Interviewer: A lysine on one strand of the target meets this 72-residue minibinder through packing, hydrogen bonds and a salt bridge. The target is a DUF3553 domain-containing protein from Ornithobacterium rhinotracheale.

Target sequence: MQREEIRPFLVVQKFVPIPAKYLEPRQYIYEYGIVVQVLKQENNVEVLFSGRSWISFDNNHMLYHRVVVKREETDFIDLKKESR

Starting binder: MSEEEEELIEEALEMAIEMAKEVASDSSNPMVLVIVYMNLPDGNKLKLPFVIRMSGGKLELNVEIKRLKKKQ

Modelled complex:
């Protein structure tokens, strides 16, 4: 059987580091999801993620904030298009 | 693993690296997650999450290959 019916589907997500004390509502955080609420304490921050319980992080605990999302359907190569 | 699967994975990896370099160019310590999904000829689905990190100008590549269950 041939493989010409197989089409890759790509999801590209770029994350940048962010200390927990700088988290804000509506940010998407790798492995945790969308921030709903942040309560800053003296030495830690309490963070509520969508669909989860509150989680406590040290202020300088490093997380990854999503800054780019691309979703592409391709015959392996759509990256040669100039208009993007 | 078949030869055809290995070729597809290598091609997907090359695409993932190229895309990661493109989106990472304006950040100092980015992590780029490129997930490639494909249907195999036998009807199974393959999920290739490529995690590509740049730290201090160095490229770090981590690959986990998972086969997705048919349902969901």
């Amino acid at each position: 059987m041939q493989r010409e019916e197989i089409r890759p589907f790509l999801v590209v997500q770029k994350f940048v580091p962010i200390p927990a004390k700088y988290l804000e509502p509506r940010q998407y955080i790798y492995e945790y999801g969308i921030v709903v609420q942040v309560l800053k304490q003296e030495n830690n921050v309490e963070v509520l993620f969508s669909g989860r319980s509150w989680i406590s992080f040290d202020n300088n605990h490093m997380l990854y904030h999503r800054v780019v999302v691309k979703r592409e359907e391709t015959d392996f190569i759509d990256l040669k298009k100039e208009s993007r | 693993m078949s030869e055809e699967e290995e070729e597809l994975i290598e091609e997907a990896l090359e695409m993932a690296i190229e895309m990661a370099k493109e989106v990472a160019s304006d950040s100092s310590n980015p992590m780029v997650l490129v997930i490639v999904y494909m249907n195999l000829p036998d009807g199974n689905k393959l999920k290739l999450p490529f995690v590509i990190r740049m730290s201090g100008g160095k490229l770090e590549l981590n690959v986990e290959i998972k086969r997705l269950k048919k349902k969901q």

How do they fit together?

Designer: All structures and outcomes here are computed predictions, not measurements. That lysine is target K14. The binder's first strand pairs alongside it, with M31, L33, I35 and Y37 making backbone hydrogen bonds to target F15, Q13, V11 and F9. The binder's first helix rests against target V12 and F76.

Interviewer: Is E11M/I35T/D42T an improvement or a regression?

Designer: A predicted improvement, and it becomes the current lead. Helix position 11 trades target F76 for L79, a plausible hydrophobic partner for methionine. Binder T35 keeps the backbone bond, and loop position 42 stays off the interface. No single mutation can take the credit.

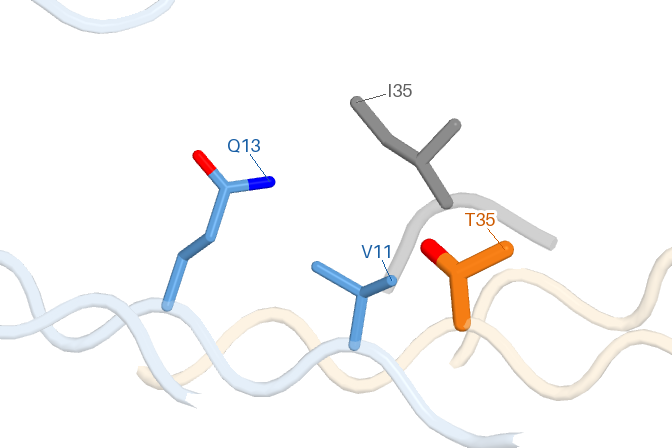
I35T is shown near target V11 and Q13, with the old side chain gray, the new one orange and target residues blue. Here and below, any dashes link polar atoms that lie close in one sampled model; the description keeps to bonds found in a majority of the models.

Interviewer: How does M31I/V32I affect the favorability of binding?

Designer: It goes up in the prediction, so both carry forward. Binder I31 loses packing against target F15 but keeps that backbone bond and its contacts with target Y30 and Y64. Position 32 only grazes the target either way, so these contacts leave the gain unexplained.

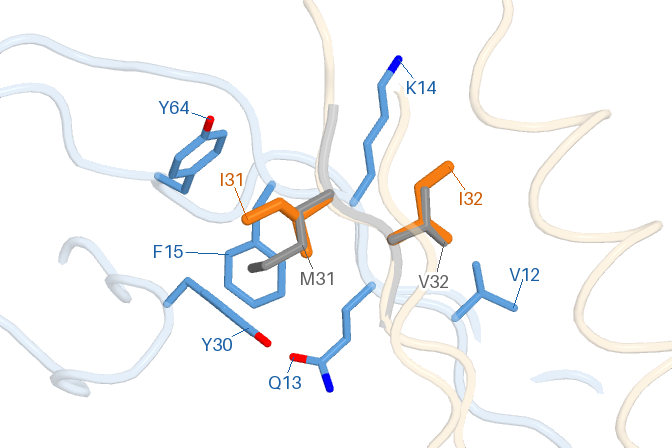
M31I/V32I is shown with target V12, Q13, K14, F15, Y30 and Y64.

Interviewer: With V34A/K45R, does the binder hold on any differently?

Designer: It is predicted to hold less well, so the current lead stays. Binder V34 rests on target L10 and V12, which alanine scarcely reaches. Position 45 has no lasting contact, making lost hydrophobic packing the likelier cause.

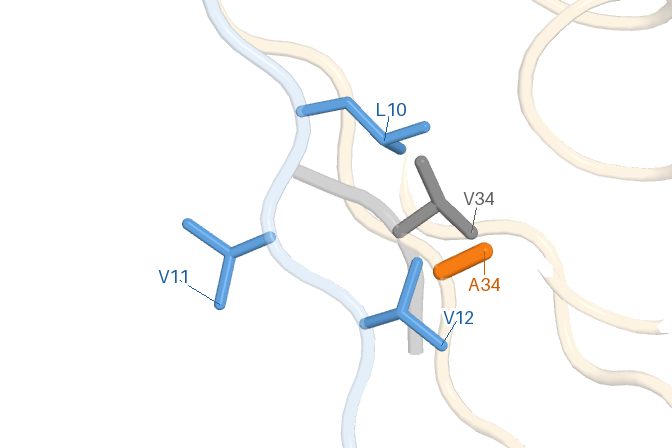
V34A is shown with target L10, V11 and V12.

Interviewer: Does M19S/I32V/V34W/R53A weaken or strengthen the association?

Designer: It greatly weakens the predicted association, leaving no reliable pose. Tryptophan may be too bulky for valine's place against target L10 and V12, though the other mutations could contribute.

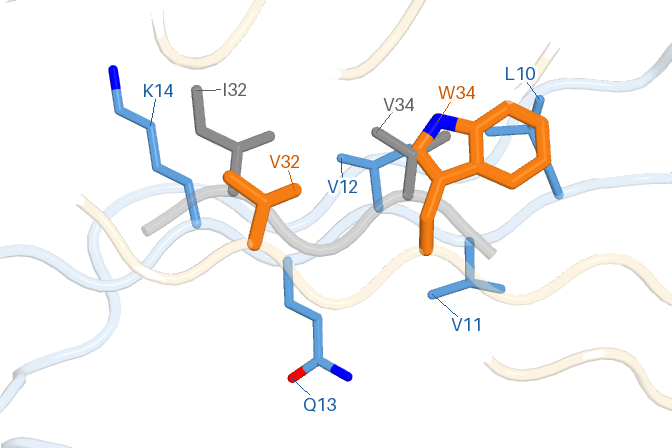
V34W/I32V is shown with target L10 through K14.

Interviewer: Does I32R/N39K/K45S improve complementarity?

Designer: No, predicted binding is far worse, and the binder cannot be placed with confidence. Arginine replaces a hydrophobic residue near target V12 and positively charged K14, which may be unfavorable, but that effect isn't isolated.

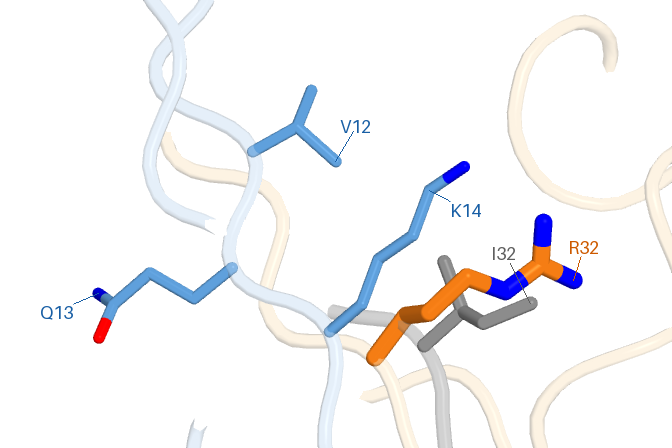
I32R is shown with target V12, Q13 and K14.

Interviewer: Is L8Q/Y37W/K71R a stronger or weaker binder than the current lead?

Designer: A weaker one, as modelled. Binder W37 keeps its backbone bond and packing with target F9 but loses target V11, perhaps because the larger ring fits poorly. Binder Q8 loses a faint contact with target K80, and position 71 remains uninvolved.

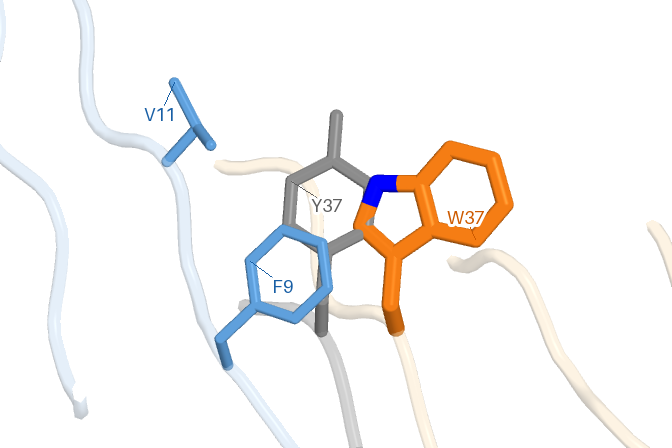
Y37W is shown with target F9 and V11.

Interviewer: Is E4Q/E7K a step forward or back?

Designer: Neither; it is predicted to perform on par and isn't kept. Reversing the charge at helix position 7 removes a salt bridge to target K80, suggesting that bridge is dispensable. Binder Q4 loses only a glancing contact.

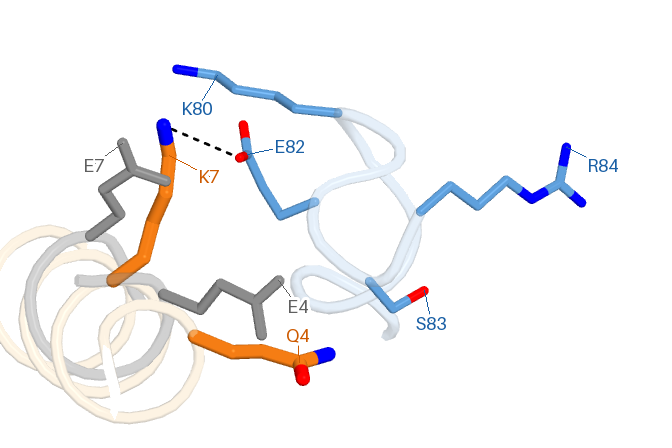
E7K/E4Q is shown with target K80, E82, S83 and R84.

Interviewer: What does Y37T do to the favorability of binding?

Designer: It rises in the prediction, making this design the current lead. Threonine gives up packing against target F9 and V11 but retains the backbone bond. Its small, beta-branched side chain suits a strand and may let the helix settle differently: binder L8, M15 and M19 gain target I6, P8 and K70, respectively, while other helix contacts lapse.

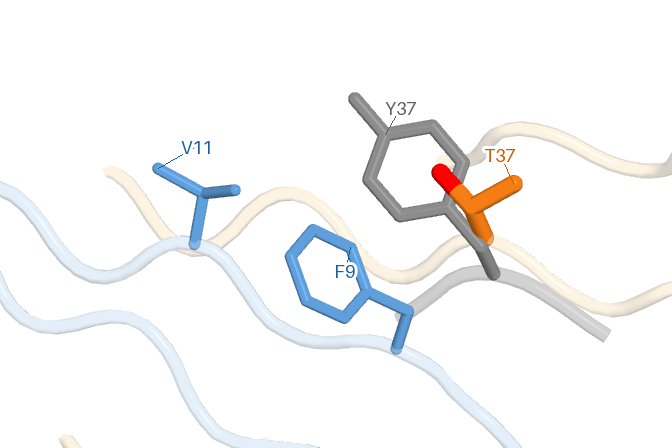
Y37T is shown with target F9 and V11.

Interviewer: Does E7K/E22R/D26P/S28N change the binder's hold?

Designer: Not really; predicted binding is similar, and the current lead stays. The salt bridges from binder E22 and D26 to target K70 and K14 disappear, while binder N28 maintains contact with target V16. Competition from water may limit what those bridges are worth.

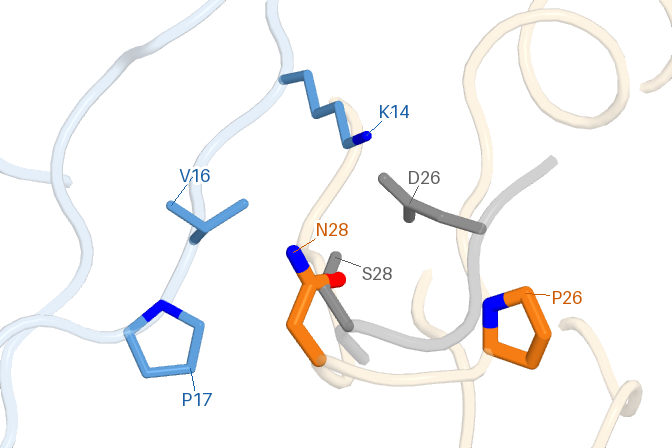
S28N/D26P is shown with target K14, V16 and P17.

Interviewer: Does L33P/V51T strengthen or weaken the association?

Designer: It weakens it sharply in the prediction, with no dependable pose. Binder L33 pairs its backbone with target Q13. Proline lacks an amide hydrogen and distorts strands, so it probably disrupts that pairing. Binder V51 only brushes target Y30, though its replacement could also matter.

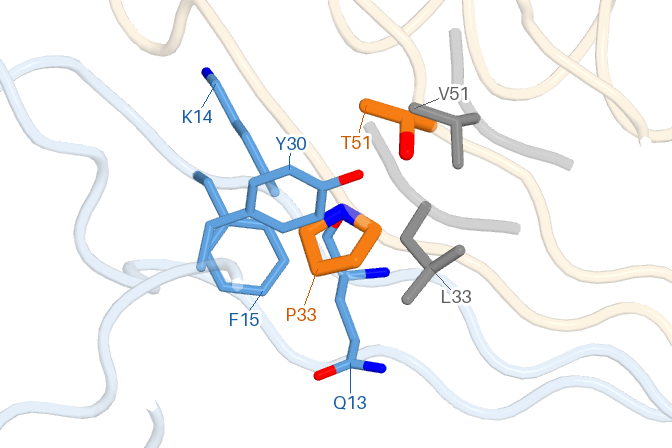
L33P/V51T is laid onto the earlier design's pose, with target Q13, K14, F15 and Y30.

Interviewer: Does E7I/M11F/S28N/L33I improve the fit?

Designer: No, predicted binding is about unchanged, so none is kept. Binder I33 preserves the backbone bond while its packing moves from target Q13 to F15 and Y30. Binder F11 keeps target I77 but loses L79, and binder I7 and N28 make only light contact. Gains and losses may cancel.

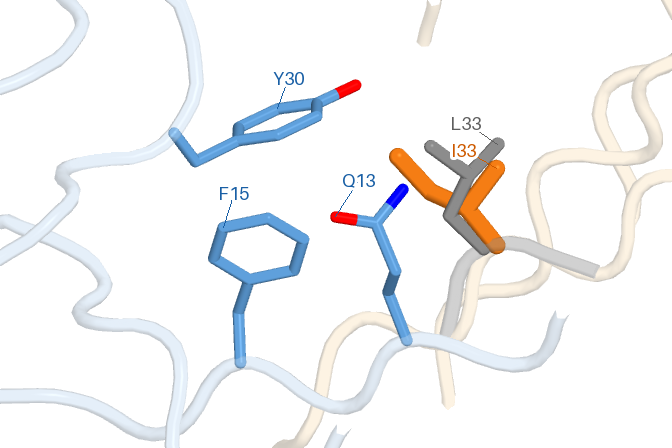
L33I is shown with target Q13, F15 and Y30.

Interviewer: Which describes D26Y/S28W/I32T/L33V, stronger or weaker?

Designer: Much weaker, as computed. The binder's loop loses its salt bridge to target K14 and its packing against target V16, and the pose shifts, although binder V33 stays paired. Bulky loop residues or a polar residue at 32 could be responsible.

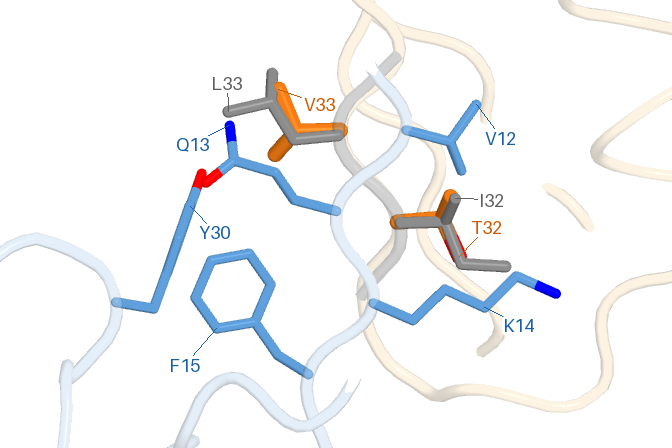
L33V/I32T is shown with target V12, Q13, K14, F15 and Y30.

Interviewer: Is L8M/I32L an improvement or a regression?

Designer: A large predicted regression. Helix position 8 loses its hydrophobic contacts with target I6 and L79. Binder L32 reaches target K14 but lacks isoleucine's strand-favoring beta branch. Either change might explain the drop.

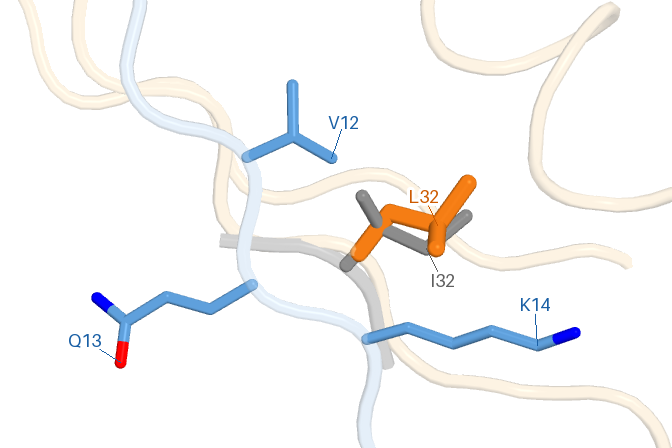
I32L is shown with target V12, Q13 and K14.

Interviewer: How does binding favorability respond to E4I/E7R/M19A/P30A?

Designer: It is predicted to rise, and this design becomes the current lead. Binder I4 now lies against target L79, E82 and S83, and binder R7 forms a salt bridge with that E82. Binder A19 gives up methionine's packing, while A30 still meets target K14. The added helix-to-helix contact plausibly helps, but no mutation is isolated.

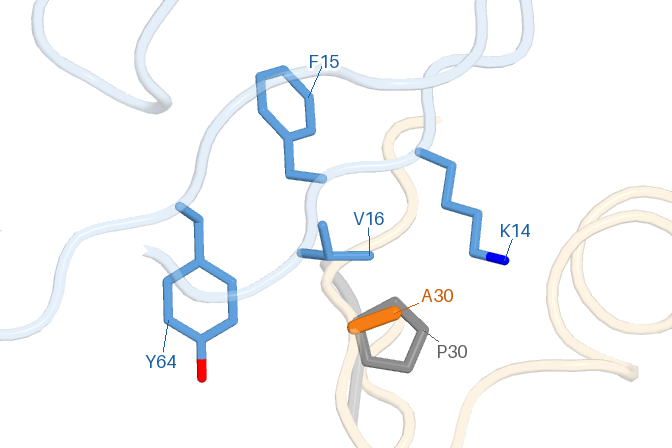
P30A is shown with target K14, F15, V16 and Y64.

Interviewer: With K58R/L68R, is the hold any different?

Designer: About the same in the prediction, so neither is kept. These positions, on the binder's third strand and a loop, have no lasting target contact before or after.

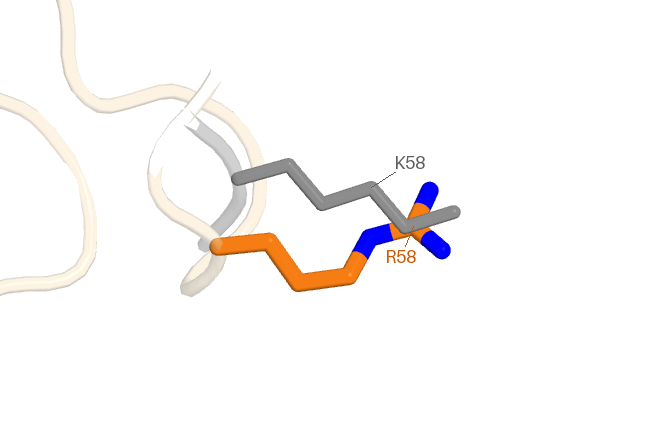
K58R is shown, with no target residue close enough to draw.

Interviewer: Does E22A/A30T/I31L/I32H weaken or strengthen the association?

Designer: It greatly weakens the modelled association. Binder A22 loses the bridge to target K70, while binder T30 and H32 contact target K14 and binder L31 keeps its aromatic partners. Farther away, binder I4 and R7 lose target E82. That loosening, or replacing isoleucine at 32, may be the cause.

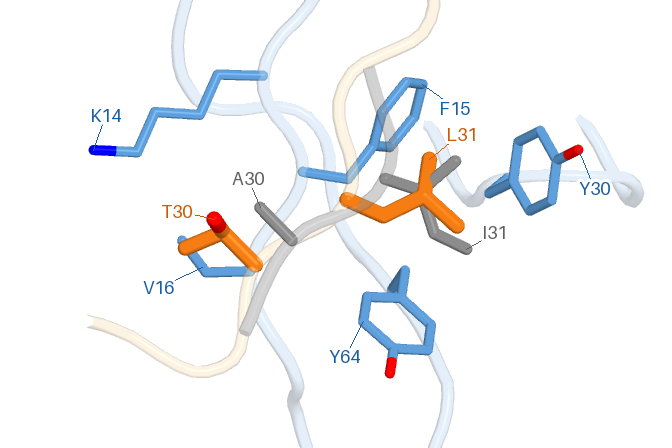
I31L/A30T is shown with target K14, F15, V16, Y30 and Y64.

Interviewer: Which design comes out best overall?

Designer: The one carrying E4I/E7R/E11M/M19A/P30A/M31I/V32I/I35T/Y37T/D42T. It is predicted to bind far better than the start, with a confidently modelled interface.

Its sequence: MSEIEERLIEMALEMAIEAAKEVASDSSNAIILVTVTMNLPTGNKLKLPFVIRMSGGKLELNVEIKRLKKKQ

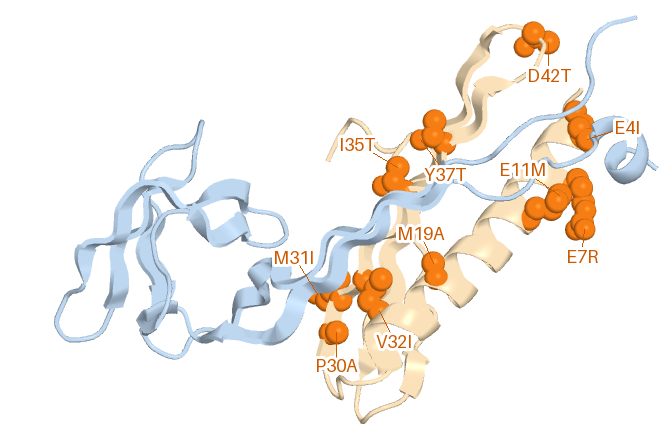
The final complex is shown with the target pale blue, the binder pale orange and side chains that differ from the start as orange spheres.

Interviewer: What does this target want from a binder?

Designer: The predictions favor a strand whose positions 31, 33, 35 and 37 pair with the backbone of target F15, Q13, V11 and F9. Beta-branched side chains suit it: isoleucine at 31 and 32, valine at 34 against target L10 and V12, and threonine at 35 and 37, with only the last tested alone. Position 33 appears to accept leucine or isoleucine. On the binder's helix, they favor hydrophobic residues at 4, 8, 11 and 15, covering target I6, P8, L10, I77 and L79. Individual salt bridges seem less important.

They argue against proline in the paired strand, alanine or tryptophan at 34, large aromatics at 37 and replacing binder L8. Every design that replaces binder I32 also fares far worse, though always with other mutations, so even that lightly contacting residue looks worth preserving.